# Fitting an antibody Fv to a charged patch on HspQ

This site on the heat shock protein HspQ poses a problem of mixed chemistry. Acidic side chains and arginines share the surface with a few aromatic and aliphatic groups, spread over loops, strands and a short helix. A binder has to cover the greasy parts while finding partners for the polar groups it takes away from water.

The target sequence: MAPTARFYIGQIVYHRRLAYRGVVVDADPEYSGSDAWYDSVARSRPPRNEPWYRILVDGTEQETYVAERHLAPDPTGEPVRHPEVERSFRGYAEGRYQVDTH

The starting Fv: VH: QVQLVESGGGVVQPGRSLRLSCASSGFTVRSYFMHWVRQPPGKGLEWVAFIFGPEGLTYYSDSVKGRFTISRDNSKNTVYLQMNSLRAEDTALYYCARFDYLNPRLPPRNYWGQGTLVTVSS VL: EIVLTQSPSSLSASVQDRVTITCRASQVIYKNLAWFQQKPGKAPKLLIYAASYLQSGVPSRFRGSGSGTDFTLTISSLQPEDFATYYCQQSYDDKLTFGGGTKVDIK

Residues are numbered sequentially along each chain, not by an antibody numbering scheme. Every structure and binding verdict here comes from computation, not from experiment.

In the starting model, the heavy-chain CDR-H1 lies along target G59 to Q62, CDR-H2 meets target L18 and Y20, and CDR-H3 reaches target W37, T64 and Y65. Light-chain K31 forms a salt bridge with target D39, and light-chain D94 pairs with target R17 and R43. This design is the current lead until a trial beats it.

## 1. Heavy-chain N103T

N103T appears detrimental to predicted binding, so it is dropped. In CDR-H3, the asparagine only grazes target W37, Q62 and E63, whereas the threonine variant makes a backbone hydrogen bond to W37. That looks like a gain, and the contacts don't explain the result.

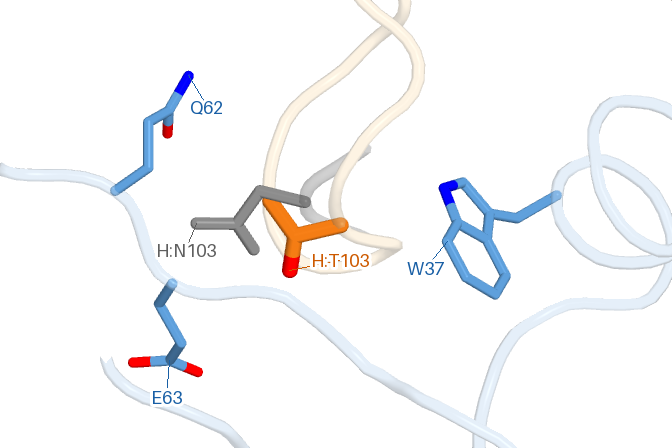
Heavy-chain N103T near target W37, Q62 and E63, with the old side chain gray, the new one orange and target residues blue. Only one of the repeated predictions is pictured each time, with dashes for its possible hydrogen bonds; the text follows the consensus of the predictions, so the two can differ.

## 2. Heavy-chain E55T

For E55T in CDR-H2, the prediction is that binding worsens, and the lead stands. The glutamate brushes target Y14 and A19, while threonine hydrogen-bonds to the target L18 backbone and rests against A19 and Y20. Heavy-chain F52 gains target L18, and heavy-chain S31 trades its packing against target T60 for Q62. Nothing here clearly accounts for the decline.

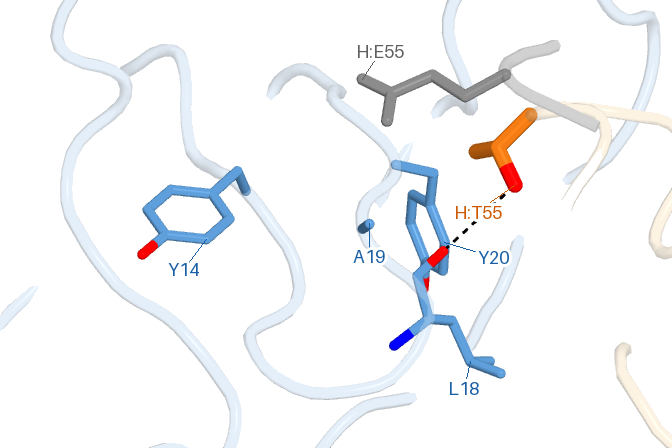
Heavy-chain E55T beside target Y14, L18, A19 and Y20.

## 3. Heavy-chain L102Y and P104W

With L102Y and P104W, the modelled complex seems more tightly bound, and this becomes the current lead. Tyrosine keeps the leucine's contact with target T64 and adds Q62. Proline touches target W37 and Y65, but tryptophan also covers G33, R54, E63 and T64, and makes a backbone-to-backbone hydrogen bond with E63.

Hydrogen bonds also appear from heavy-chain N103 to target W37 and Q62, and from light-chain N32 to the target R43 backbone. Larger rings plausibly fill this surface better, and tryptophan has the backbone NH that proline lacks. Neither swap is tested alone, so the credit belongs to the pair.

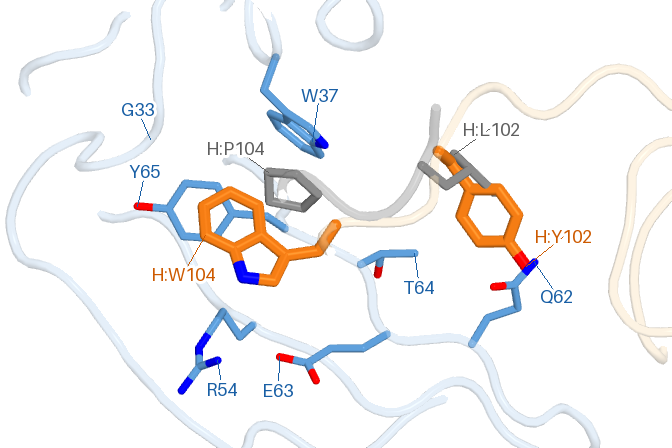
Heavy-chain L102Y and P104W among target W37, R54, Q62, E63, T64 and Y65.

## 4. Heavy-chain S31H

S31H appears strongly detrimental to predicted binding and is discarded. This CDR-H1 serine sits against target T60, hydrogen-bonds to E61 and uses its backbone to bond with Q62. With histidine, the model cannot place the Fv reliably. The likely reading is that an imidazole is too bulky for a spot suited to a small hydroxyl.

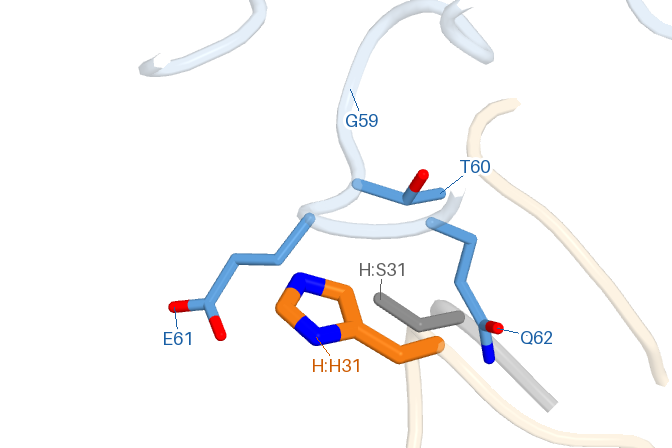
Heavy-chain S31H beside target G59, T60, E61 and Q62.

## 5. Heavy-chain N103T

When N103T is made on the current lead, predicted binding improves, and the swap is carried forward. Threonine keeps the asparagine's hydrogen bonds to target W37 and Q62 and adds close packing against Q62. Heavy-chain P108 also comes against target S40.

The same swap loses in trial 1. Presumably the aromatic neighbours now hold the loop where a short, branched side chain can be useful.

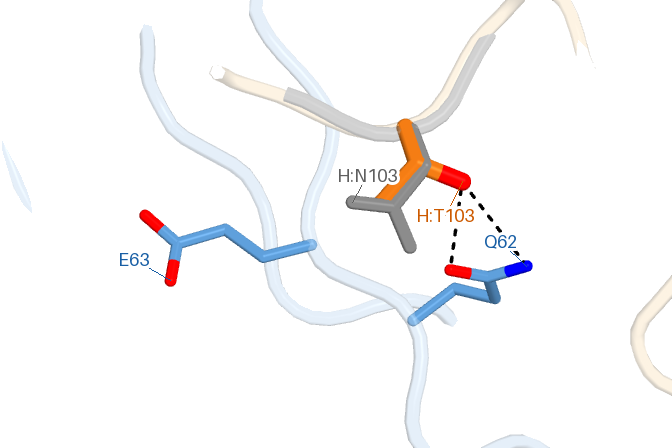
Heavy-chain N103T next to target Q62 and E63.

## 6. Heavy-chain W104I and light-chain Y53K

With W104I and Y53K, the complex seems far more loosely bound in the prediction, and the lead stays. No dependable binding mode emerges. Isoleucine is unlikely to match the indole's reach across target W37, R54 and E63 to Y65. Lysine could in principle pair with target D39, but it replaces a CDR-L2 tyrosine that already hydrogen-bonds to D39 and lies against it and A36. Either loss could be responsible.

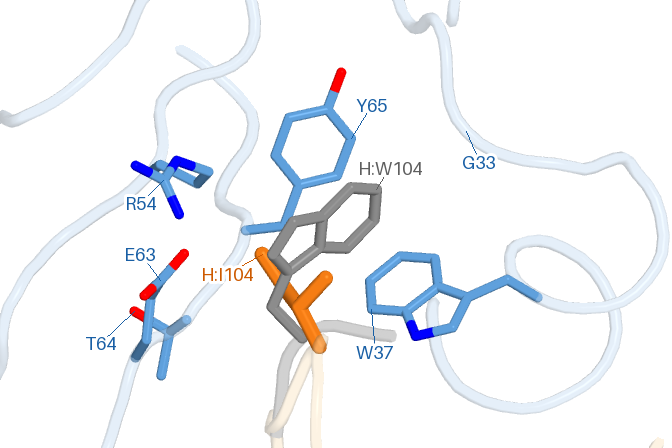
Heavy-chain W104I among target G33, W37, R54, E63, T64 and Y65.

## 7. Heavy-chain E55T, R105K and L106E

The combination of E55T, R105K and L106E appears inconsequential for predicted binding and is not kept. T55 again reaches the target L18 backbone and Y20, and heavy-chain F52 gains L18. Positions 105 and 106 only skim target W37, before and after. Heavy-chain P54 loses target G59 and heavy-chain W104 loses target R54, so gains and losses may simply cancel.

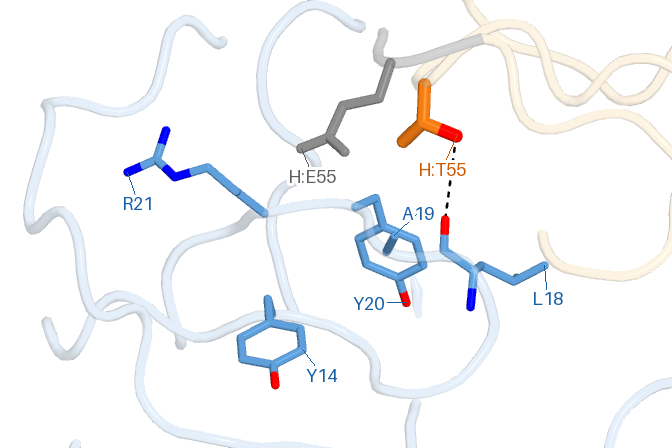
Heavy-chain E55T near target Y14, L18, A19, Y20 and R21.

## 8. Heavy-chain T103R with light-chain Y49N and Y92H

For T103R, Y49N and Y92H together, computed binding worsens sharply, and all are dropped. Arginine retains the backbone bond to target W37 but loses the threonine's hold on Q62. At framework position 49, a hydrogen bond replaces ring packing against target S40, and H92 hardly reaches target R43, where the tyrosine lies snugly.

Heavy-chain W104 also loses target T64, and light-chain A50 loses target S40. The interface seems to loosen in several places, with no single culprit isolated.

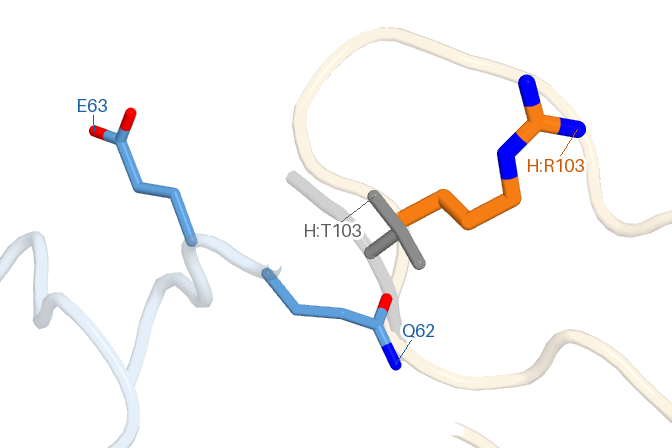
Heavy-chain T103R beside target Q62 and E63.

## 9. Heavy-chain L57F with light-chain Y30P and Y92L

With L57F, Y30P and Y92L, the modelled complex seems much more loosely bound, leaving the lead unchanged. Leucine 57 nestles against target L18, whereas phenylalanine only brushes R17, L18 and A19. P30 and L92 still touch target R45 and R43 respectively, but lack the aromatic faces that suit arginine.

Light-chain N32 loses its bond to the target R43 backbone and heavy-chain P54 loses target T60, although heavy-chain Y102 gains a bond to R43. Poorer fit is plausible, but the blame can't be divided.

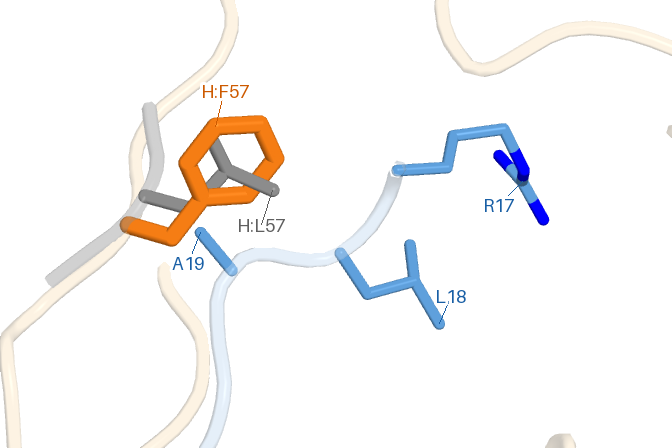
Heavy-chain L57F near target R17, L18 and A19.

## 10. Heavy-chain W104Y and light-chain Y53N

Pairing W104Y with Y53N appears severely detrimental to predicted binding, and the lead holds. The model finds no convincing placement. Tyrosine is aromatic but smaller than the indole that spans target G33, W37 and Y65. Asparagine can hydrogen-bond but has no ring to lay over target A36 and D39. As in trial 6, both positions change together, so their effects remain entangled.

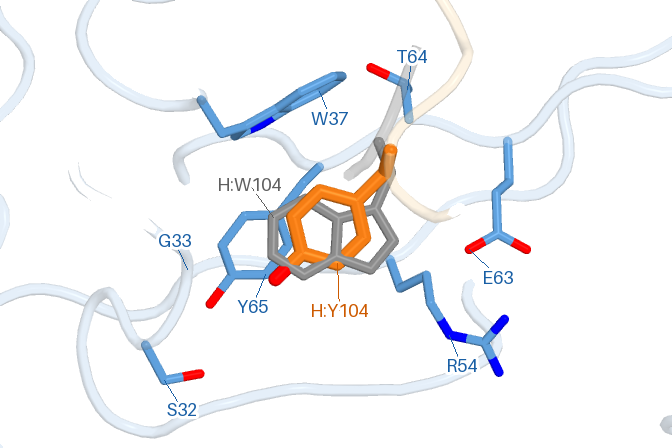
Heavy-chain W104Y among target G33, W37, R54, E63, T64 and Y65.

## 11. Heavy-chain Y32L

Y32L is expected to weaken binding greatly and is set aside. In the current lead, this CDR-H1 tyrosine hydrogen-bonds to target E61 and leans on Q62. With leucine, the docking becomes uncertain. Since this is a lone swap, it suggests that hydrophobic bulk cannot stand in for the ring and hydroxyl along this polar loop.

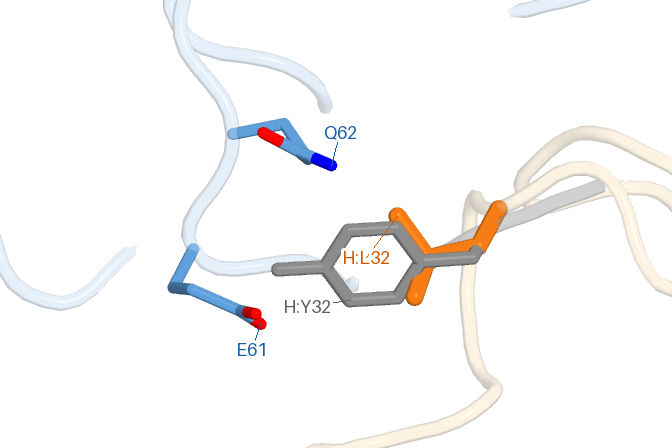
Heavy-chain Y32L by target E61 and Q62, with the variant laid onto the earlier design's pose.

## 12. Heavy-chain S31A and P108R with light-chain Y53N

With S31A, P108R and Y53N, the predicted complex seems far looser, and none is kept. No trustworthy arrangement is found. Alanine removes the hydroxyl that bonds to target E61, arginine replaces a compact proline against target S40, and asparagine removes the ring over target A36 and D39. The result fits a need for serine at position 31 without proving it.

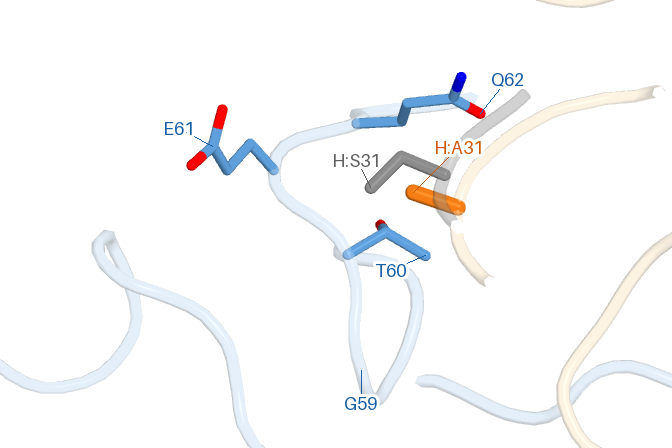
Heavy-chain S31A beside target G59, T60, E61 and Q62.

## 13. Heavy-chain S31H and F52R

S31H with F52R appears highly detrimental to computed binding, so the lead is unchanged. The Fv again has no settled position. Histidine displaces the serine at target T60 to Q62, and arginine puts a charge where phenylalanine meets target Y20. S31H alone does comparable damage, so this says little about F52R.

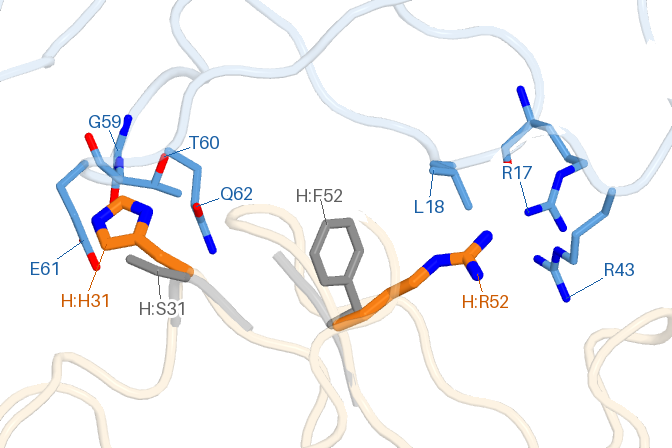
Heavy-chain S31H and F52R near target R17, L18, R43 and G59 to Q62, with the variant laid onto the earlier design's pose.

## 14. Heavy-chain E55T, Y101E and R105K

For E55T, Y101E and R105K, predicted binding improves, giving a new current lead. T55 replaces glancing contacts with a hydrogen bond to the target L18 backbone and packing against Y20. Position 101 stays marginal near target V41, as does position 105 near target W37.

Heavy-chain S31 and Y32 add contacts with target Q62, and heavy-chain F52 gains target L18. In exchange, heavy-chain P54 loses target G59, heavy-chain W104 loses target G33, and heavy-chain T103 gives up its hydrogen bond to target Q62.

It is tempting to credit T55, but it makes the same key contacts in trials 2 and 7 without a win. This variant differs from trial 7 only in placing the glutamate at 101 rather than 106, and the contacts don't show why that helps.

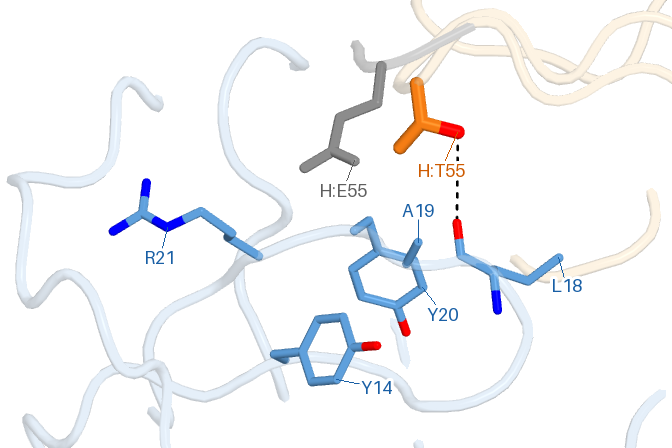
Heavy-chain E55T beside target Y14, L18, A19, Y20 and R21.

## 15. Heavy-chain F52D with light-chain D93E and D94P

With F52D, D93E and D94P, the modelled complex seems much more loosely bound, and the lead stays. No reliable geometry results. Aspartate brings a charge to the nonpolar contact with target L18 and Y20, and proline cannot make D94's salt bridges to target R17 and R43. Both are plausible causes. D93E looks milder, since it keeps the charge of a residue that only skirts target R43.

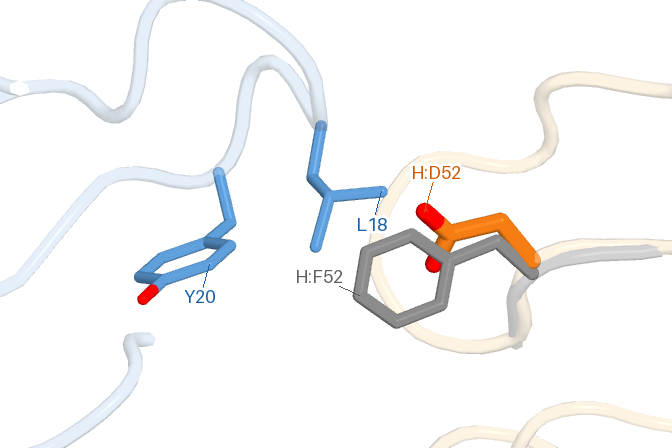
Heavy-chain F52D by target L18 and Y20, with the variant laid onto the earlier design's pose.

## 16. Heavy-chain T55M, K105W and L106M

The set T55M, K105W and L106M appears very detrimental to predicted binding and is dropped. Methionine 55 loses the threonine's bond to target L18 and its contact with Y20, merely brushing A19. W105 only grazes target W37 and E63. In the current lead, L106 rests on target A36 and W37, but M106 makes no lasting contact.

Heavy-chain S31 and T103 also lose packing against target Q62, and heavy-chain Y102 against target T64. Extra hydrophobic bulk seems of little use when it doesn't settle on the target.

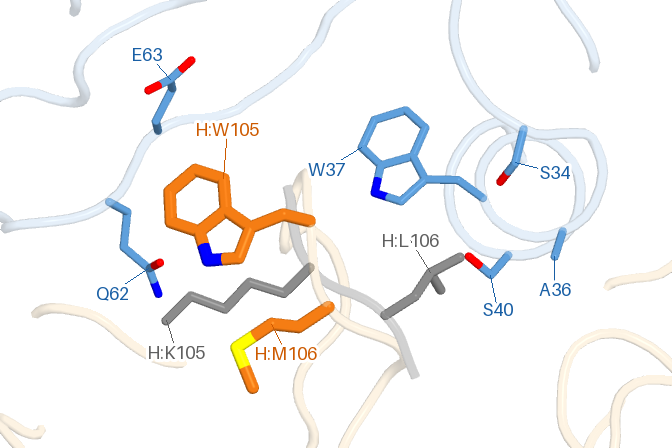
Heavy-chain K105W and L106M near target S34, A36, W37, S40, Q62 and E63.

## 17. Heavy-chain W104P and L106G with light-chain N32Y

For W104P, L106G and N32Y, computed binding worsens drastically, and the lead is retained. The model cannot seat the Fv with any certainty. Proline removes the indole and the backbone NH available to target E63, glycine strips the side chain from target A36 and W37, and tyrosine may crowd the spot where N32 bonds to the target R43 backbone. The starting design tolerates P104, so the other swaps or the changed surroundings probably contribute.

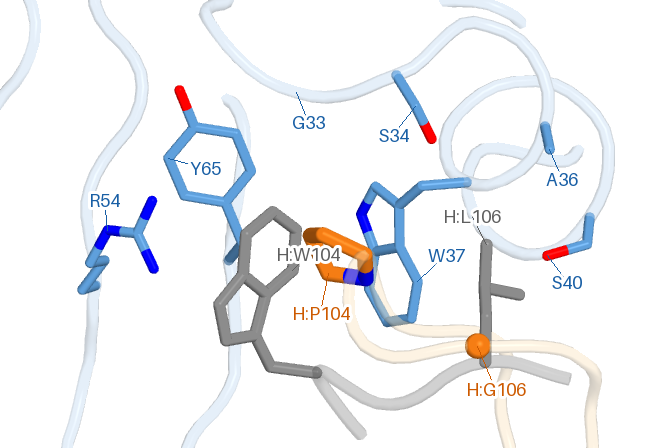
Heavy-chain W104P and L106G near target A36, W37, R54 and Y65, with the variant laid onto the earlier design's pose.

## The resulting design

The best design overall comes from trial 14. It carries heavy-chain E55T, Y101E, L102Y, N103T, P104W and R105K, with the light chain unchanged. It is predicted to bind far better than the start, and its interface is modelled with confidence.

Its sequence: VH: QVQLVESGGGVVQPGRSLRLSCASSGFTVRSYFMHWVRQPPGKGLEWVAFIFGPTGLTYYSDSVKGRFTISRDNSKNTVYLQMNSLRAEDTALYYCARFDEYTWKLPPRNYWGQGTLVTVSS VL: EIVLTQSPSSLSASVQDRVTITCRASQVIYKNLAWFQQKPGKAPKLLIYAASYLQSGVPSRFRGSGSGTDFTLTISSLQPEDFATYYCQQSYDDKLTFGGGTKVDIK

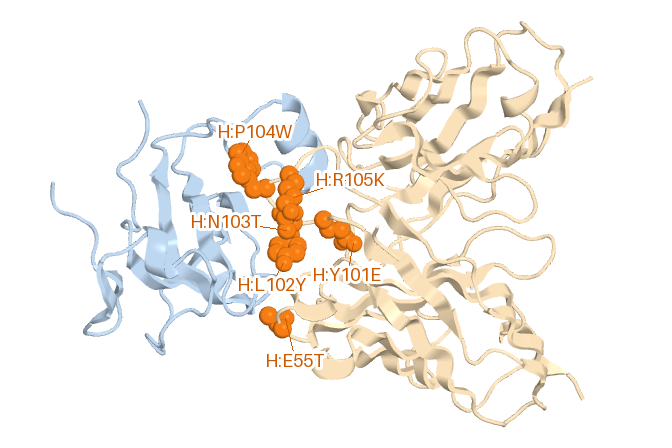
The whole final complex, with the target pale blue, the binder pale orange and side chains that differ from the start shown as orange spheres.

## What HspQ wants from a binder

The predictions favor large aromatics in CDR-H3. Heavy-chain W104 covers target W37 and E63 to Y65 and makes a backbone bond to E63, while heavy-chain Y102 covers target Q62 and T64. With those in place, a compact threonine is preferred at 103.

Along target T60 to Q62, they favor a small hydroxyl at heavy-chain 31 and tyrosine at 32. Histidine at 31 and leucine at 32 are the clearest things to avoid, since each is enough to unsettle the modelled complex.

The remaining preferences rest on contacts and combined swaps, so they are less certain. Target L18 and Y20 suit nonpolar heavy-chain F52 and L57, with T55 useful only in some company. Target D39 is served by light-chain K31 and Y53, and the target arginines R17, R43 and R45 by light-chain D94, N32, Y92 and Y30.

The predictions argue against shrinking the contact aromatics, putting charge against target L18 and Y20, or removing the acid that faces target R17 and R43. They also favor judging each swap in its surroundings, because a new hydrogen bond alone does not reliably signal a better design.